# Fitting an antibody to a SPOR domain

A phenylalanine on one strand of a SPOR domain-containing protein from Aureivirga lay near the middle of the site studied here, offering an aromatic surface among charged and polar neighbours. The binder was an antibody Fv. All structures and effects were computational, so each outcome reflects a prediction, not an assay.

Target sequence: MNAQVDQSSDISELIEKKRDFNKNHDNFIDGYQIQLFNGKEAETRKRKKEFEKDFPEIEVSLFYFNPDWRLRIGNFKTRLEATKVLNKIKSKYRGARILETKIIY

Starting antibody: VH: EVQLQQSGAELVRPGALVKLSCKASGFTSTSFFMHWVKQRPEQGLEWIGRIIPHNGSTIYDPKFQGKASITADTSSNTAYLQLSSLTSEDTAVYYCARGRLEYYPSDDVYWGQGTSVTVSS VL: DIQMTQSPASLSVSVGETVTITCRASENIRNYLAWYQQKQGKSPQLLVYAASILVDGVPSRFSGSGSGTQYSLKINSLQSEDFGNYYCQHNVILLPQTFGGGTKLEIK

Numbering runs sequentially along each chain. Antibody residues are labelled heavy or light, and all others belong to the target. Each variant was made from, and compared with, the baseline: the best design up to that point.

## 1. Heavy D108N

Heavy D108N was predicted to make the antibody bind far worse. Heavy Asp108, in CDR-H3, had sat near the like-charged target Glu59, so a neutral amide might have seemed helpful. The variant could not be placed reliably on the target, however, leaving no contacts to explain the loss.

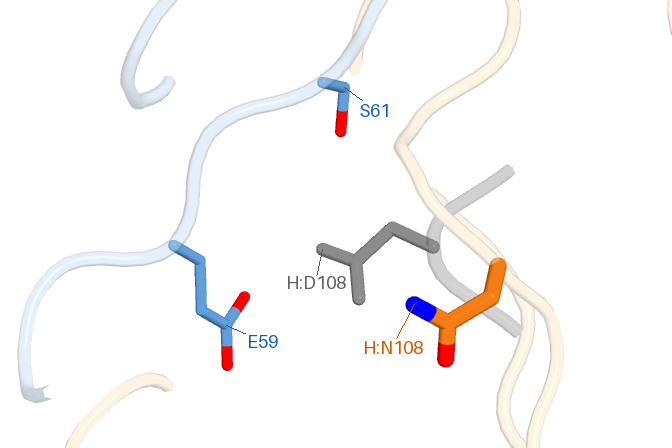
Heavy D108N laid onto the earlier pose near target Glu59 and Ser61, with the old side chain gray, the new one orange and target residues blue. These views use one predicted model apiece and draw its polar contacts as dashes; the text counts only contacts that most of the models share.

## 2. Heavy Y104M + heavy D108N

For heavy Y104M + heavy D108N, the computed verdict was a severely impaired binder. Heavy Tyr104 had rested against target Gln7, Ile11, Phe63 and Phe65. No dependable pose emerged, but D108N had done that alone, so the result said little about methionine.

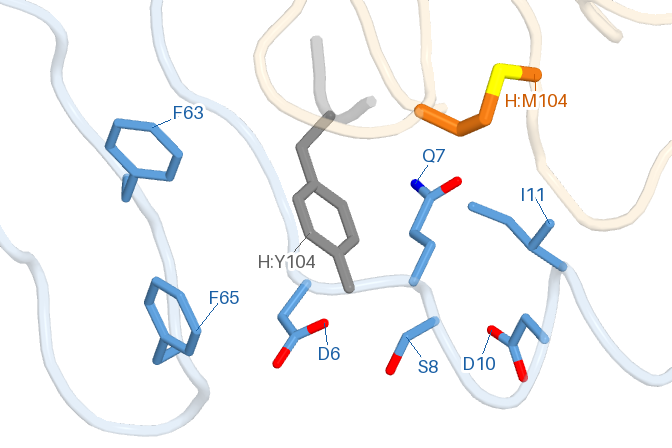
Heavy Y104M with target Gln7, Ile11, Phe63 and Phe65.

## 3. Heavy H54F + heavy E102I

Predicted engagement by the heavy H54F + heavy E102I variant waned sharply. Heavy His54 had touched target Tyr105, while heavy Glu102 had hydrogen-bonded to Gln33 and lain against Phe63. Both replacements removed polar groups, but the uncertain pose did not reveal which mattered.

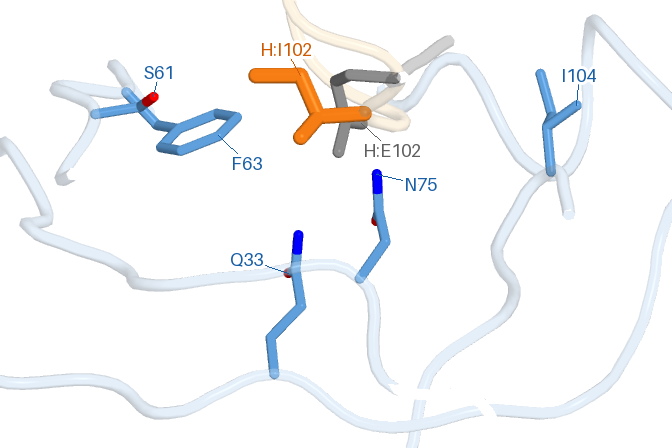
Heavy E102I with target Gln33 and Phe63.

## 4. Heavy E102A + light Y32F

When heavy E102A + light Y32F was introduced, predicted binding improved. Heavy Ala102 gave up the Gln33 hydrogen bond and only grazed target Ile104. Light Phe32, in CDR-L1, kept no steady contact, whereas tyrosine had met Ile11 and Leu14. Elsewhere, heavy Ser31 reached Asn75 and light Asp56 traded Lys49 for Arg45.

Removing a charge beside aromatic Phe63 may have helped, although the contacts did not clearly explain the gain. Both replacements entered the baseline.

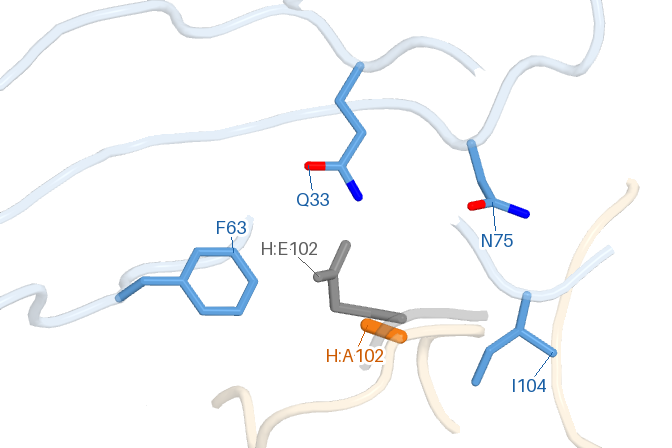
Heavy E102A with target Gln33, Phe63 and Ile104.

## 5. Heavy L101R + light L94I

Heavy L101R + light L94I was predicted to make the antibody bind worse. Heavy Arg101 kept leucine's contact with target Ile104, hydrogen-bonded to that residue's backbone, and reached Asn75 and Tyr105. Light Ile94 touched Lys18 and Phe28, as leucine had. Light Asp56, however, exchanged its salt bridges with Arg45 and Lys48 for Lys49. Extra local contacts evidently did not guarantee a better interface, and the pair was dropped.

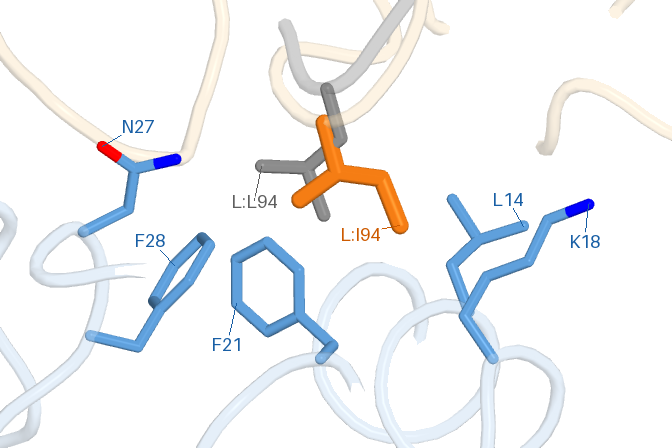
Light L94I with target Lys18 and Phe28.

## 6. Heavy S31N + heavy R100P

The computed verdict on heavy S31N + heavy R100P was a greatly impaired binder, with no trustworthy pose. Heavy Ser31 had touched target Asn75, and heavy Arg100 had hydrogen-bonded to Ser61 and the Gly74 backbone. Proline cannot donate such bonds and may also have distorted CDR-H3.

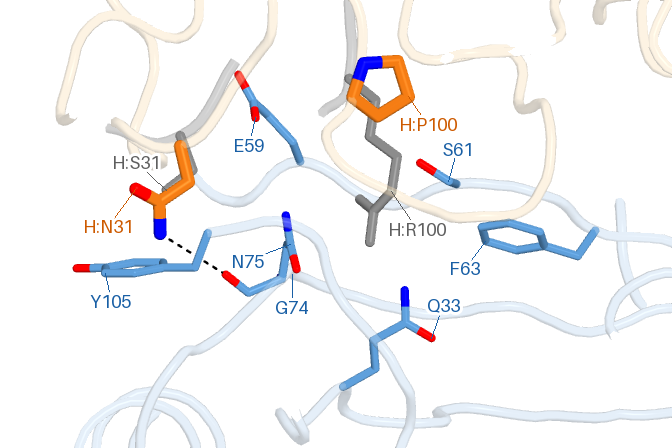
Heavy S31N + heavy R100P with target Ser61, Gly74 and Asn75.

## 7. Light L54D + light D56Y

Modelled engagement by the light L54D + light D56Y variant fell steeply, and its position became uncertain. In CDR-L2, the backbone of light Leu54 had hydrogen-bonded to target Arg45, while light Asp56 had formed salt bridges with Arg45 and Lys48. Moving the negative charge along the loop plausibly spoiled its match to this basic helix.

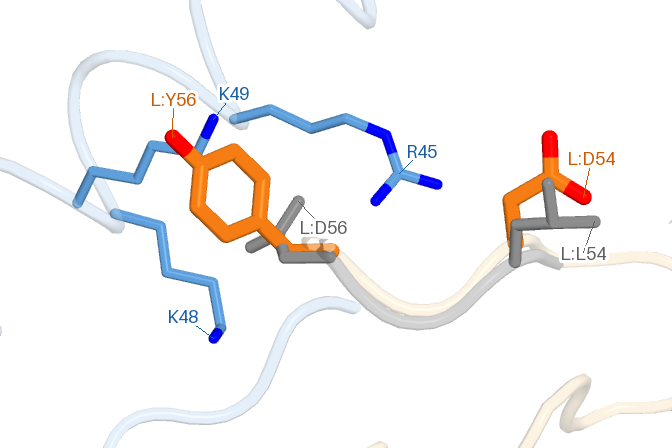
Light L54D + light D56Y laid onto the earlier pose near target Arg45, Lys48 and Lys49.

## 8. Heavy D107E

With heavy D107E in the baseline, predicted binding improved. Aspartate had paired with target Lys48 and the Leu62 backbone, whereas the longer glutamate formed a salt bridge with Arg45. Heavy Asp108 took over Lys48 and escaped its unfavorable proximity to Glu59. The added methylene apparently allowed a better arrangement of charges, and it was retained.

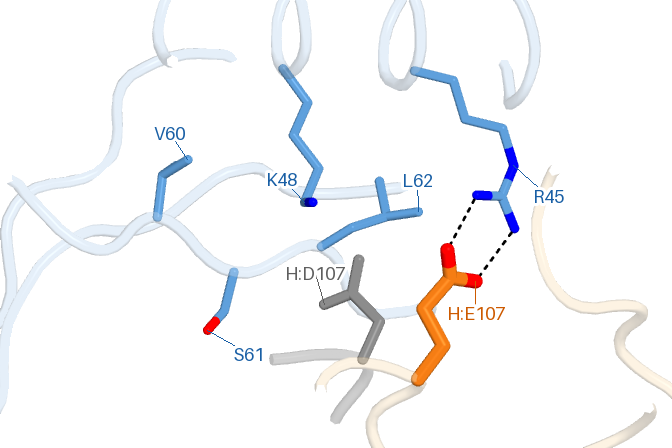
Heavy D107E with target Arg45, Lys48 and Leu62.

## 9. Heavy Y104M + light L94V

Heavy Y104M + light L94V was predicted to make the antibody bind better. Heavy Met104 lost tyrosine's hydrogen bond to target Gln33 but lay against Phe65 as well as Phe63. Light Val94 relinquished leucine's contacts with Ile15, His25 and Phe28. A flexible, sulfur-containing side chain may have suited the aromatic patch, though neither replacement could be credited separately. Both were carried forward.

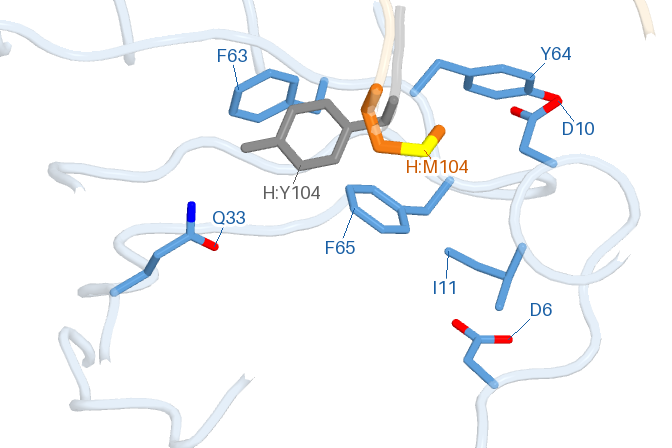
Heavy Y104M with target Gln33, Phe63 and Phe65.

## 10. Heavy I52E + heavy R98Y

For heavy I52E + heavy R98Y, the predicted verdict was a badly impaired binder that found no convincing pose. Heavy Ile52 had only brushed target Asn27 and Ile104, but heavy Arg98 had formed a salt bridge with Glu59. Losing that bridge, or placing a charge near Ile104, could have been responsible.

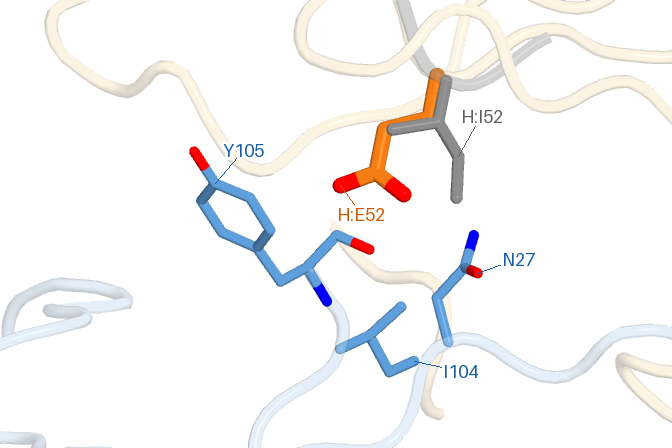
Heavy I52E laid onto the earlier pose near target Asn27, Ile104 and Tyr105.

## 11. Heavy S31N

Predicted engagement by the heavy S31N variant persisted essentially unchanged. Serine had scarcely reached target Asn75, while asparagine hydrogen-bonded to its backbone and touched Tyr105. The replacement was not kept. Its tolerance here pointed to proline as the likelier problem in variant 6, albeit on a different baseline.

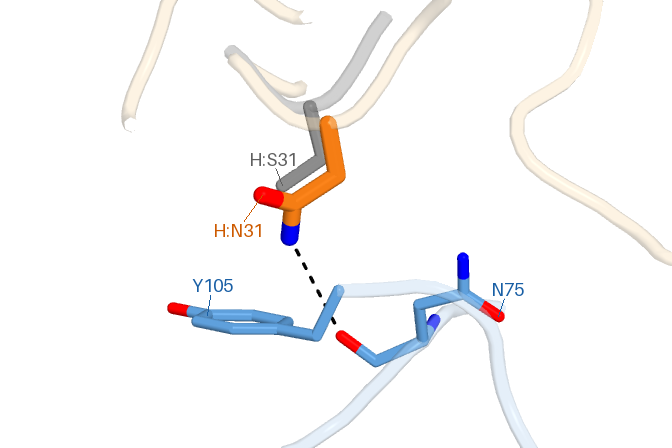
Heavy S31N with target Asn75 and Tyr105.

## 12. Heavy R98S

When heavy R98S was introduced, computed binding declined steeply. The short serine made no lasting contact, and the salt bridge to target Glu59 disappeared. Heavy Thr28 hydrogen-bonded to Glu59 instead, while heavy Phe33 left Ile104. Neutral partners seemingly could not substitute for arginine, a reading that also fitted variant 10.

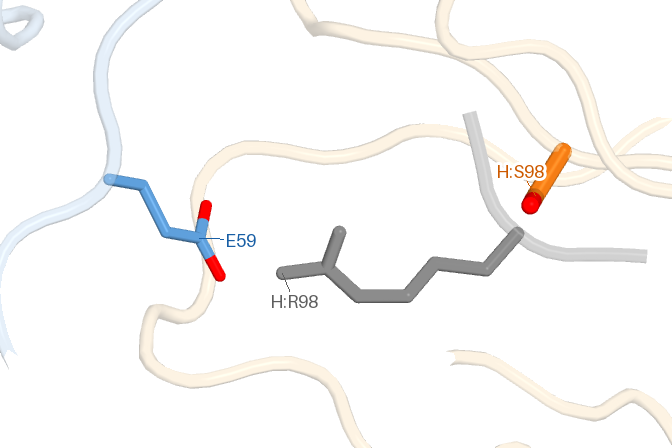
Heavy R98S with target Glu59.

## 13. Heavy A102T

Heavy A102T made no appreciable difference to predicted binding. Alanine by now rested against target Phe63, and threonine did likewise, although heavy Leu101 lost its backbone hydrogen bond to Asn75. Either small residue appeared to fit, and alanine stayed.

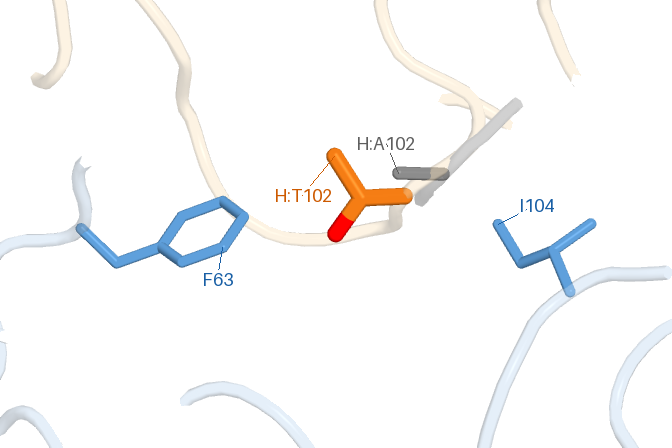
Heavy A102T with target Phe63 and Ile104.

## 14. Heavy H54W + heavy N55T

The computed verdict on heavy H54W + heavy N55T was a much poorer binder. Heavy Trp54 still touched target Tyr105, but heavy Thr55 lost asparagine's hydrogen bond to the Tyr105 backbone. Nearby, heavy Ser57 switched from Asn27 to Asp26, and heavy Phe33 left Ile104. The larger ring or the shorter polar side chain may have unsettled CDR-H2.

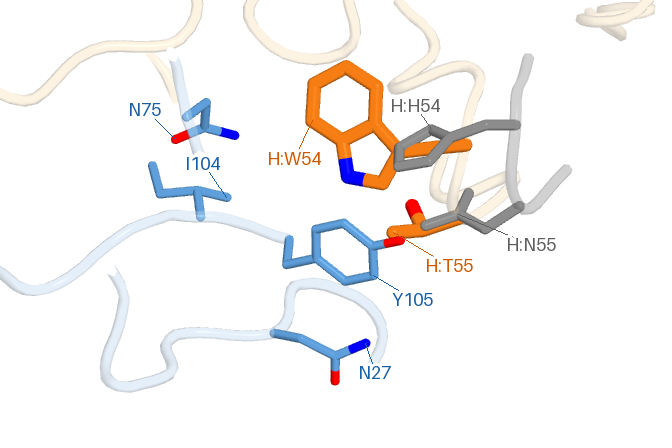
Heavy H54W + heavy N55T with target Asn27, Ile104 and Tyr105.

## 15. Heavy R100G + light R30Y

Modelled engagement by the heavy R100G + light R30Y variant waned greatly. Glycine replaced none of heavy Arg100's bonds to target Glu59 and Ser61. Light residue 30 stayed marginal, skimming Leu14 and Lys17 instead of Glu13. The whole pose shifted, perhaps because CDR-H3 had lost a polar anchor and gained flexibility.

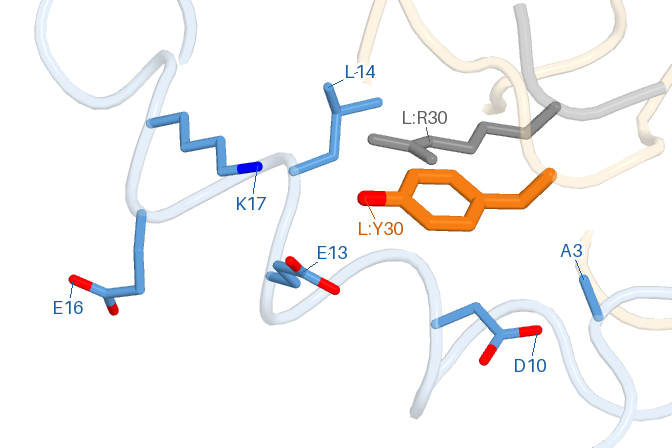
Light R30Y with target Glu13, Leu14 and Lys17.

## 16. Heavy D108T

On introducing heavy D108T, predicted binding declined sharply. Heavy Asp108 now lay only loosely against target Lys48, Val60 and Ser61, and threonine merely grazed Glu59. More tellingly, heavy Arg100 lost its salt bridge to Glu59. Aspartate may have helped position that arginine, which would also account for variant 1.

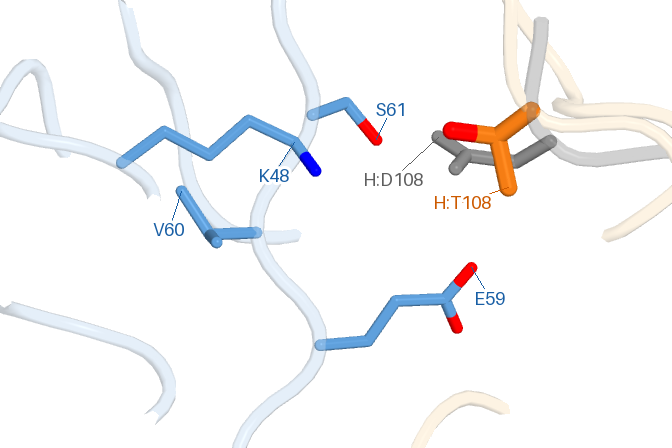
Heavy D108T with target Lys48, Glu59, Val60 and Ser61.

## 17. Heavy R100T + heavy D108N

Heavy R100T + heavy D108N was predicted to make the antibody bind better. Heavy Thr100 replaced arginine's salt bridge with a hydrogen bond to target Glu59. Heavy Asn108, succeeding the loosely placed aspartate, hydrogen-bonded to Lys48, Glu59, Ser61 and the Val60 backbone. Heavy Phe27 also settled against Glu57, Ile58 and Glu59.

An amide both donates and accepts hydrogen bonds, which suits this mixed-charge patch. Shortening heavy residue 100 may have given it room and removed an arginine that depended on aspartate, although the baseline had also changed since variant 1. Both replacements were retained.

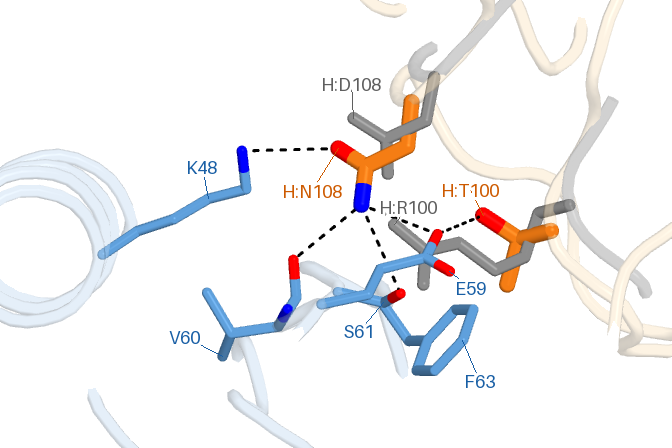
Heavy R100T + heavy D108N with target Lys48, Glu59, Val60 and Ser61.

## 18. Light N31M + light F32Y

For light N31M + light F32Y, the computed verdict was an equivalent binder. Light residue 31 remained peripheral, brushing target Ala3 instead of Gln7. Light Phe32 had come to lie against Ile11 and Leu14, whereas tyrosine touched Val5 and hydrogen-bonded to Asp10. Polar contact apparently offset the lost nonpolar contact, and the baseline stood.

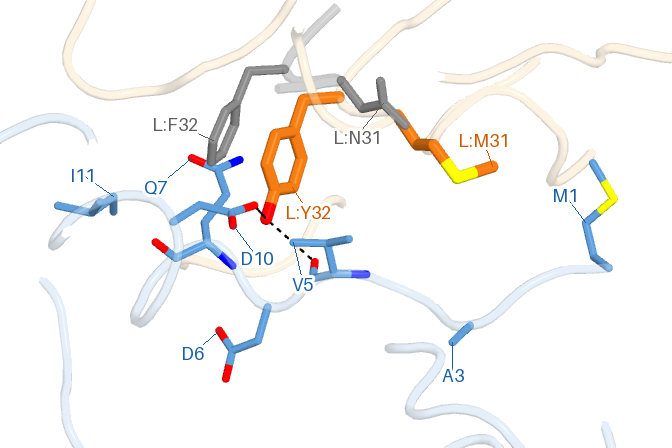
Light N31M + light F32Y with target Ala3, Val5, Gln7, Asp10 and Ile11.

## The resulting design

Variant 17 was the best overall, with a confidently modelled interface and far better predicted binding than the starting antibody. It carried heavy R100T + E102A + Y104M + D107E + D108N and light Y32F + L94V.

Final antibody: VH: EVQLQQSGAELVRPGALVKLSCKASGFTSTSFFMHWVKQRPEQGLEWIGRIIPHNGSTIYDPKFQGKASITADTSSNTAYLQLSSLTSEDTAVYYCARGTLAYMPSENVYWGQGTSVTVSS VL: DIQMTQSPASLSVSVGETVTITCRASENIRNFLAWYQQKQGKSPQLLVYAASILVDGVPSRFSGSGSGTQYSLKINSLQSEDFGNYYCQHNVIVLPQTFGGGTKLEIK

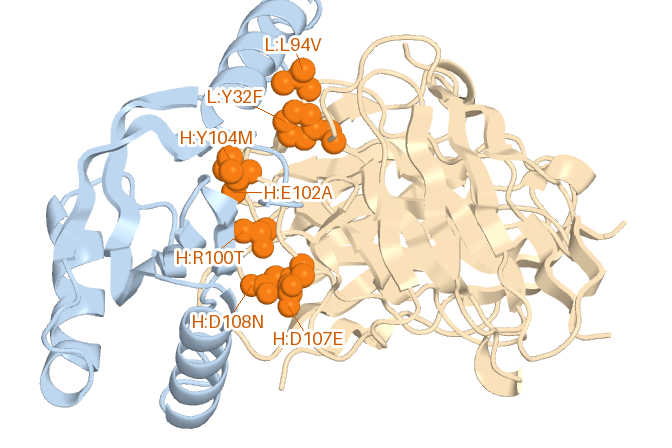
The whole final complex, with the target pale blue, the antibody pale orange and side chains that differ from the start as orange spheres.

## What the target wants

The predictions favored a largely nonpolar CDR-H3 tip: a small residue at heavy 102 beside target Phe63, methionine at heavy 104 against Phe63 and Phe65, and heavy Leu101 and Tyr103 against Ile104. An aromatic ring at light 32 suited the helix bearing Ile11 and Leu14.

Around this core, they favored matched polar groups. Target Glu59 was best served by heavy Arg98 together with neutral heavy Thr100 and Asn108. The basic helix preferred acidic partners, with heavy Glu107 facing Arg45 and light Asp56 facing Lys49. Heavy His54 and Asn55 held Tyr105.

The predictions argued against removing heavy Arg98 or neutralizing heavy Asp108 while heavy Arg100 remained. Less certainly, because these replacements came in pairs, they disfavored proline or glycine at heavy 100, arginine at heavy 101, larger rings at heavy 54 and moving the acidic group from light 56.